Residue replacements in an antibody Fv directed at TusC

The target was the sulfurtransferase complex subunit TusC from Pontibacterium.

Target sequence (residues cited without a prefix): MPDKKKVLIINRRAPYGRSNARDSLDVALTCGVFEMPISILFADDGVFQLIGNHQAGDIGQKNLSANLAALPMYDIDQLFVCTESLNTHGLTFDSLEHSATQLDQTAIQQLIQDHDVVLTF

Starting Fv (heavy chain H: and light chain L:, each numbered sequentially): VH: EVQLVESGGGLVKPGGSLRLSCAASGFDISLFIIHWVRQAPGKGLEWVSSIWEILDRIYYADSVKGRFTISRDNSGNSLFLQMNSLRVEDTAVYYCARLPVRRRSGDDRTYLVNWGQGTLVTVSS VL: QSVLTQTPSASGTPGQRVTISCSGSRSIIGDNYMYWFQQFPGAAPQLLIYRDNNRLSGVPARFSGSKSDTSASLAISGLRSEDEAHYYCAARVGSGLAEVFGGGTKVTVL

No experiment underlies the structures or binding outcomes described here; all are computed predictions.

1. The first design made the replacement H:I54P in the starting Fv, which served as the template, or best design so far. H:I54 had rested against target residues L29 and N67. Binding-wise, the variant was predicted to be impaired. Proline contacted N67 and A70 but left L29, and H:L31 and H:W52 lost hydrogen bonds to Y74, although H:I33 gained one. The compact ring probably covered L29 less well than isoleucine.

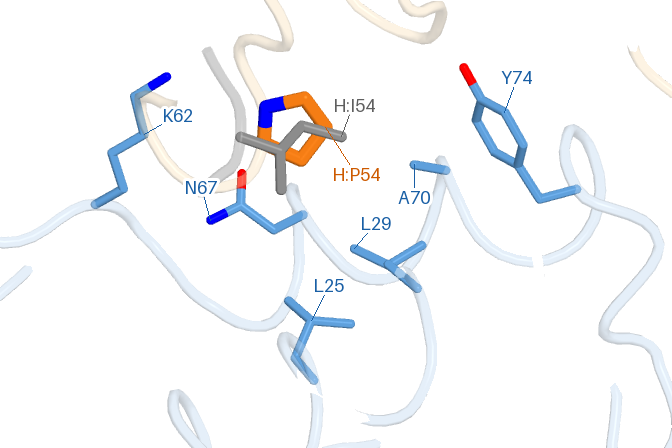
H:I54P is shown near L29, N67, A70 and Y74, with the old side chain gray, the new one orange and target residues blue. Dashes in these pictures mark polar contacts in a single prediction; a bond that most other predictions lack is treated as absent in the text.

2. In H:I33T/H:V101L/H:Y111G, the original isoleucine had grazed V33 and Y74, the valine had leaned on Y74, and the tyrosine had hydrogen-bonded to E35. The replacements sharply reduced predicted affinity. No reliable complex emerged, so contacts could not explain the result. Removing the tyrosine may have mattered, but its effect was not isolated.

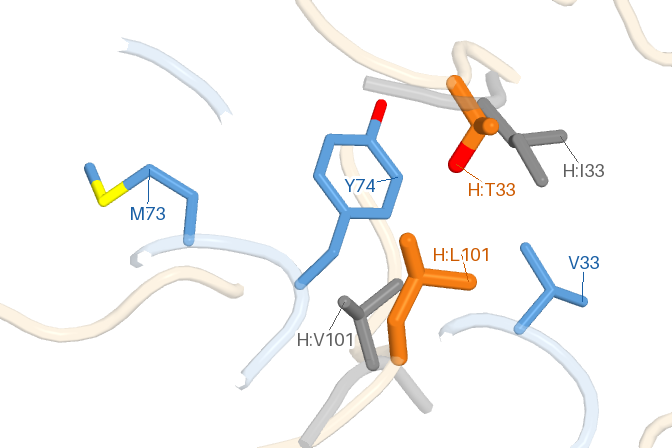
H:V101L and H:I33T are shown with target residues V33, M73 and Y74.

3. L:S95E changed a CDR-L3 serine that had only brushed F34. As far as modelled binding went, it was about neutral. Glutamate made similarly marginal contact, suggesting that this peripheral position had room for a longer, charged side chain.

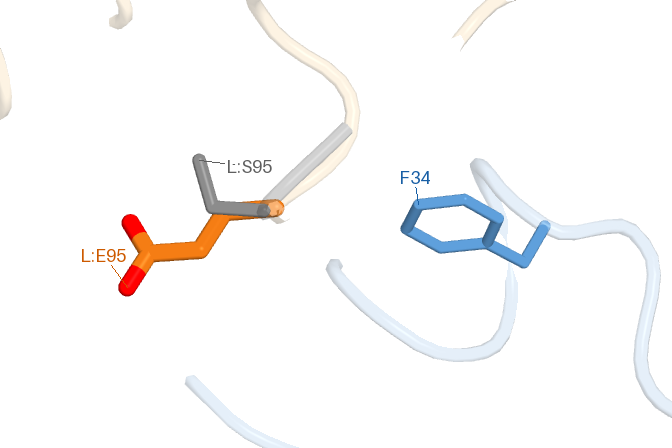
L:S95E is shown beside target residue F34.

4. In H:E53P/H:L55R/H:P100T, only the original leucine had engaged the target steadily, touching D26 and L29 and hydrogen-bonding to R22 through its backbone. The prediction was that this design, if tested, should come out ahead of the template. H:P53 now lay against L29 and H:T100 against Y74, while H:R55 contacted R22 and D26 and formed a salt bridge with D23. H:W52 exchanged Y74 for T30. Added nonpolar contact and charge pairing both plausibly helped, though their contributions could not be separated. This design became the template.

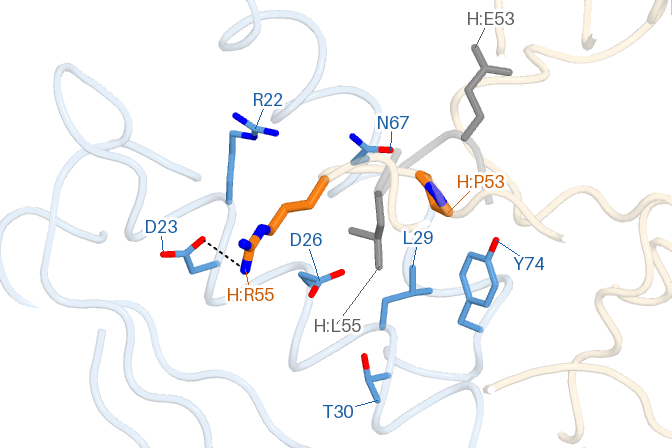
H:L55R and H:E53P are shown with target residues including R22, D23, D26 and L29.

5. H:R103L/L:G94D/L:S95E replaced an arginine salt-bridged to D75 and two light-chain residues without persistent contacts. The combination weakened computed binding. Leucine scarcely reached D75, while L:E95 settled against F34, L:D94 skimmed it and L:L97 lost it. Breaking a charge pair and placing acids beside an aromatic ring were both possible causes.

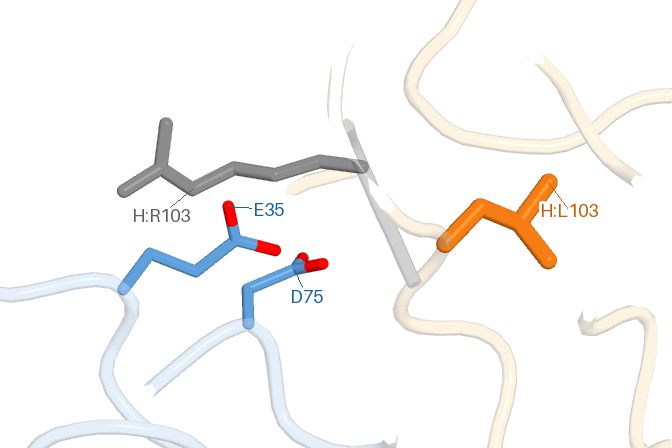
H:R103L is shown with target residues E35 and D75.

6. H:D108E/L:R92W/L:S95E altered three residues that had no lasting hold on the target in the template. The variant was predicted to bind about as well. L:W92 met V33, and both glutamates stayed free. Nearby, H:R109 gained a salt bridge to D75 and H:R102 switched its hydrogen bonding from P72 to M73, but H:R103 lost a backbone hydrogen bond to D75. The gains and losses may have cancelled.

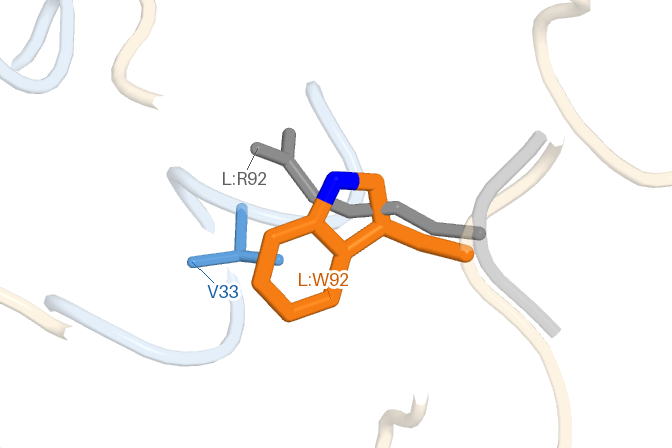
L:R92W is shown beside target residue V33.

7. H:I54F replaced an isoleucine nestled among R22, L25, D26, L29 and N67. In terms of predicted binding, the variant was impaired. Phenylalanine kept L25, L29 and N67 but gave up R22 and D26. H:L31 also left A66, and H:I33 lost its hydrogen bond to Y74. Together with design 1, this suggested that the site suited the branched shape of isoleucine better than either ring.

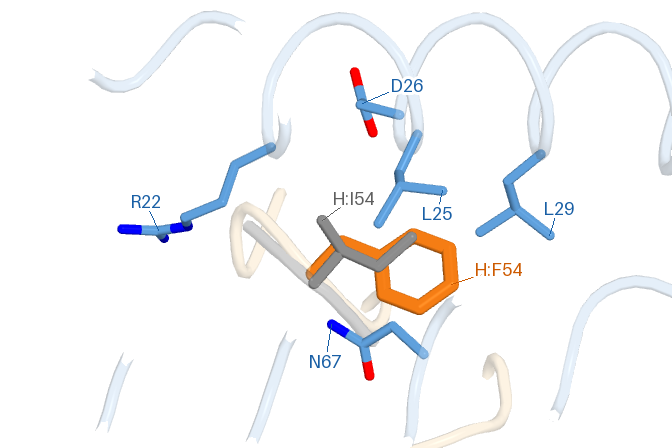
H:I54F is shown among target residues R22, L25, D26, L29 and N67.

8. The next design was H:L31Y/H:R57N/L:R51K. H:L31 had covered A66, N67 and A70, H:R57 had bonded to D26 and T30, and L:R51 had paired with E35 and D75. The replacements greatly reduced expected affinity, and the complex could not be modelled with confidence. Tyrosine may have crowded the helix, asparagine could not form a salt bridge, and lysine may have spanned two acids less readily, but no single cause was established.

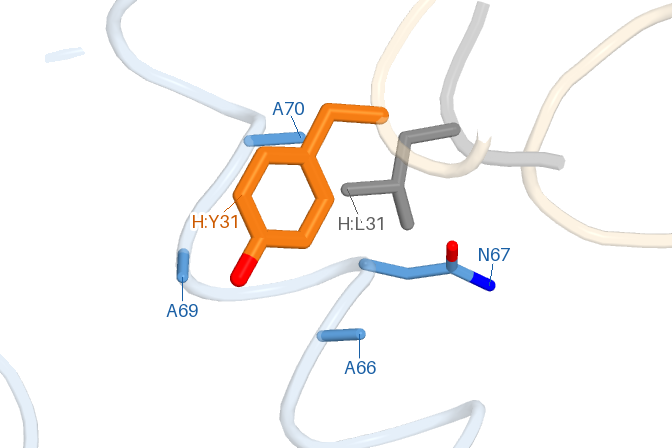
H:L31Y is shown with target residues A66, N67, A69 and A70.

9. H:L112P changed a CDR-H3 leucine that had touched M73. For binding to the target, it was computed to be roughly neutral. Proline preserved the contact, so a smaller nonpolar residue apparently sufficed, and the loop seemed to accept its restricted backbone.

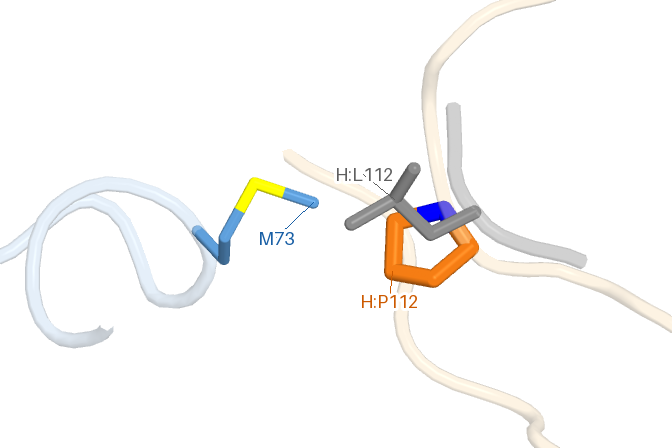
H:L112P is shown beside target residue M73.

10. H:I33L exchanged an isoleucine, whose backbone had hydrogen-bonded to Y74, for its isomer. In a test, this design would be expected to fall far behind the template. Leucine lost that bond and only grazed V33 and Y74. H:L31 also parted from A66, H:W52 from L29 and H:I54 from D26. Moving the side-chain branch probably disturbed how CDR-H1 and CDR-H2 were seated, an indirect cost that even a conservative replacement can carry.

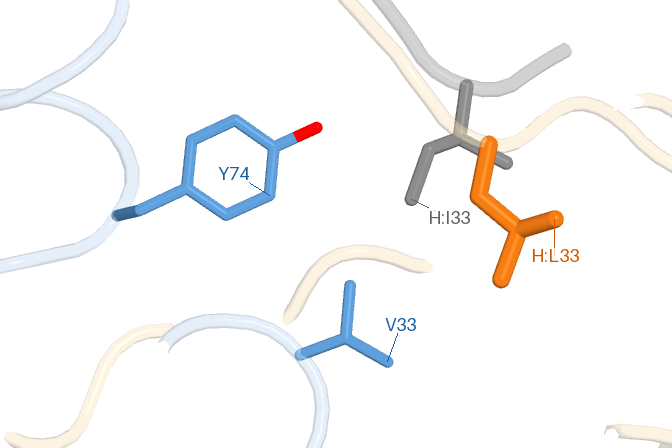
H:I33L is shown with target residues V33 and Y74.

11. H:D108E, this time alone, lengthened a CDR-H3 aspartate that had made no sustained target contact. It improved predicted binding, and the design became the template. Glutamate also stayed clear of the target, but H:R109 gained a salt bridge to D75 and L:Y33 reached K4. Meanwhile, hydrogen bonds from H:R102 to P72 and H:R103 to D75 disappeared, as did the H:L112 contact with M73. An indirect adjustment of the loop seemed likely. The contacts were an incomplete explanation, since design 6 had gained the same salt bridge; its light-chain replacements may have offset the benefit.

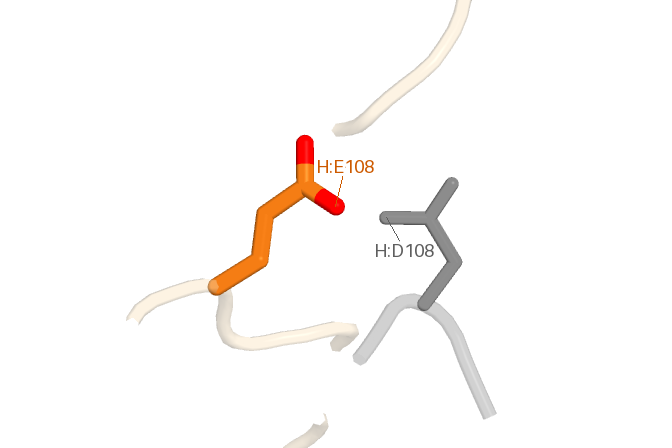
H:D108E is shown with the old binder superimposed on the new pose and no target residue near enough to draw.

12. In H:W52Y/H:I54L/H:T100S, the original tryptophan had spanned L29, T30 and V33, the isoleucine had sat among R22, L25, D26, L29 and N67, and the threonine had lightly touched V33, M73 and Y74. The variant was predicted to bind far worse. No dependable binding geometry was found. Although each replacement kept its chemical class, together they may have spoiled a close fit.

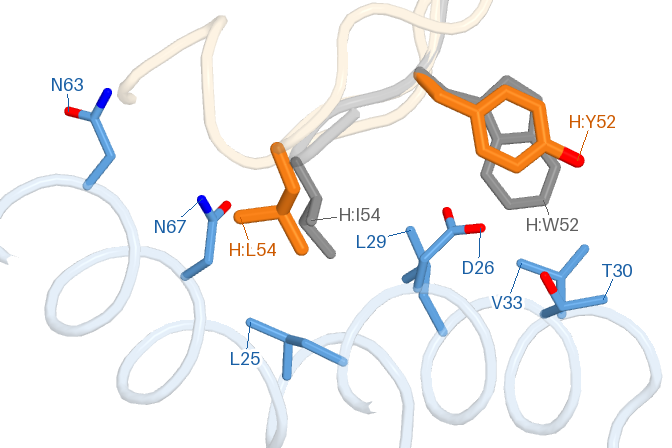
H:I54L and H:W52Y are superimposed on the earlier design's pose, near target residues including L25, L29, V33 and N67.

13. H:P53G removed a proline that had rested on L29. Binding-wise, the variant was modelled as severely impaired. Glycine made no stable contact, H:L31 left A66 and N67, and H:F32 left Y74, although H:W52 regained Y74 and H:R55 bonded to T30. Proline probably supplied both a nonpolar contact and a backbone restraint that neither glycine nor the original glutamate offered.

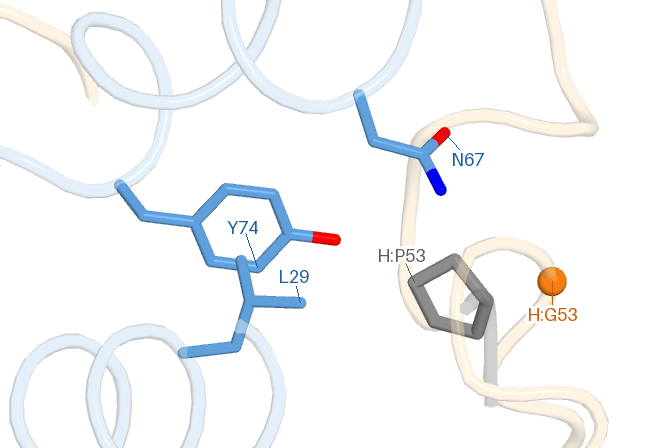
H:P53G is shown with target residues L29, N67 and Y74.

14. H:W52F/H:R55L/H:Y111S replaced the tryptophan lying across L29, T30 and V33, the arginine paired with D23, and the tyrosine bonded to E35. As far as predicted binding went, the combination was highly detrimental. Phenylalanine hardly reached L29, leucine touched R22 and D26 without a salt bridge, and serine fell short of the target. Each replacement removed an interaction, so any might have contributed.

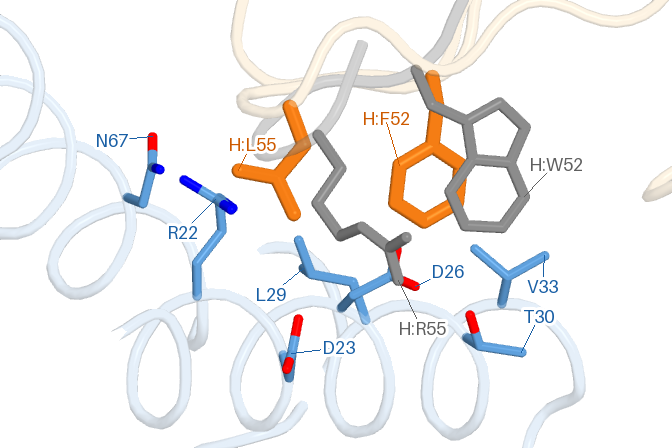
H:R55L and H:W52F are shown with target residues including R22, D23, D26, L29 and V33.

15. H:F32V replaced a CDR-H1 ring that had lain against M73 and Y74. If tested, the design would be expected to trail the template. Valine retained only M73, probably because it was too short to span both residues.

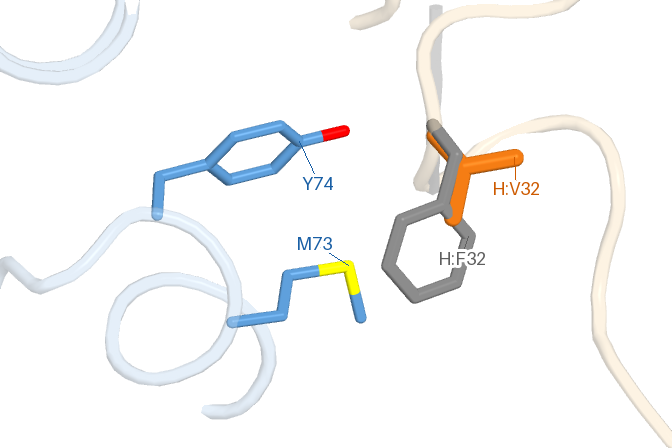
H:F32V is shown with target residues M73 and Y74.

16. H:W52F alone changed the tryptophan covering L29, T30 and V33. The replacement greatly reduced computed affinity. Phenylalanine made only glancing contact with L29 and V33, and L:Y33 lost K4. The broad indole ring was apparently needed to cover this helix face, and its loss could have accounted for much of the result in design 14.

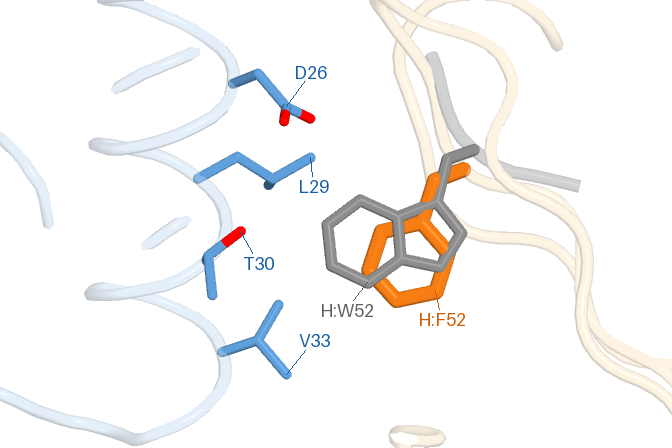
H:W52F is shown with target residues D26, L29, T30 and V33.

The best design overall was design 11, which carried H:E53P/H:L55R/H:P100T/H:D108E. Its interface was modelled with confidence, and it was predicted to bind far better than the starting Fv.

Final sequence: VH: EVQLVESGGGLVKPGGSLRLSCAASGFDISLFIIHWVRQAPGKGLEWVSSIWPIRDRIYYADSVKGRFTISRDNSGNSLFLQMNSLRVEDTAVYYCARLTVRRRSGDERTYLVNWGQGTLVTVSS VL: QSVLTQTPSASGTPGQRVTISCSGSRSIIGDNYMYWFQQFPGAAPQLLIYRDNNRLSGVPARFSGSKSDTSASLAISGLRSEDEAHYYCAARVGSGLAEVFGGGTKVTVL

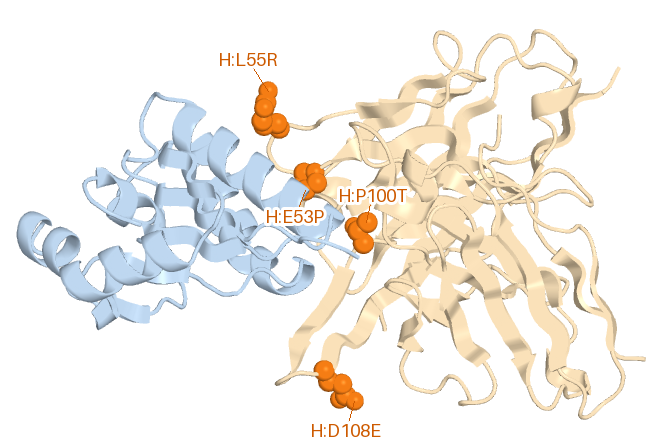
The final complex is shown with the target pale blue, the binder pale orange and side chains differing from the start as orange spheres.

On the target helix running from R22 to V33, the predictions favored closely fitted nonpolar residues: a broad indole at H:W52, a rigid ring at H:P53 and a branched aliphatic side chain at H:I54. Around M73 and Y74, they favored an aromatic H:F32 supported by the β-branched H:I33, with H:L31 covering A66, N67 and A70.

The target's acids were met by basic residues and hydrogen-bond donors. H:R55 and H:R57 paired with D23 and D26, respectively, H:R104 and H:R109 engaged the D75/D77 patch, and H:Y111, L:Y35, L:R51 and L:R92 surrounded E35. None of these was replaced alone, so their individual importance remained uncertain. Glutamate was preferred to aspartate at H:108 despite making no steady contact, while H:112 and L:95 tolerated the single replacements tried.

The predictions argued against shrinking the aromatics at H:32 and H:52, putting glycine at H:53, reshaping the isoleucines at H:33 and H:54 and, more tentatively, removing the partners of the target's acidic residues.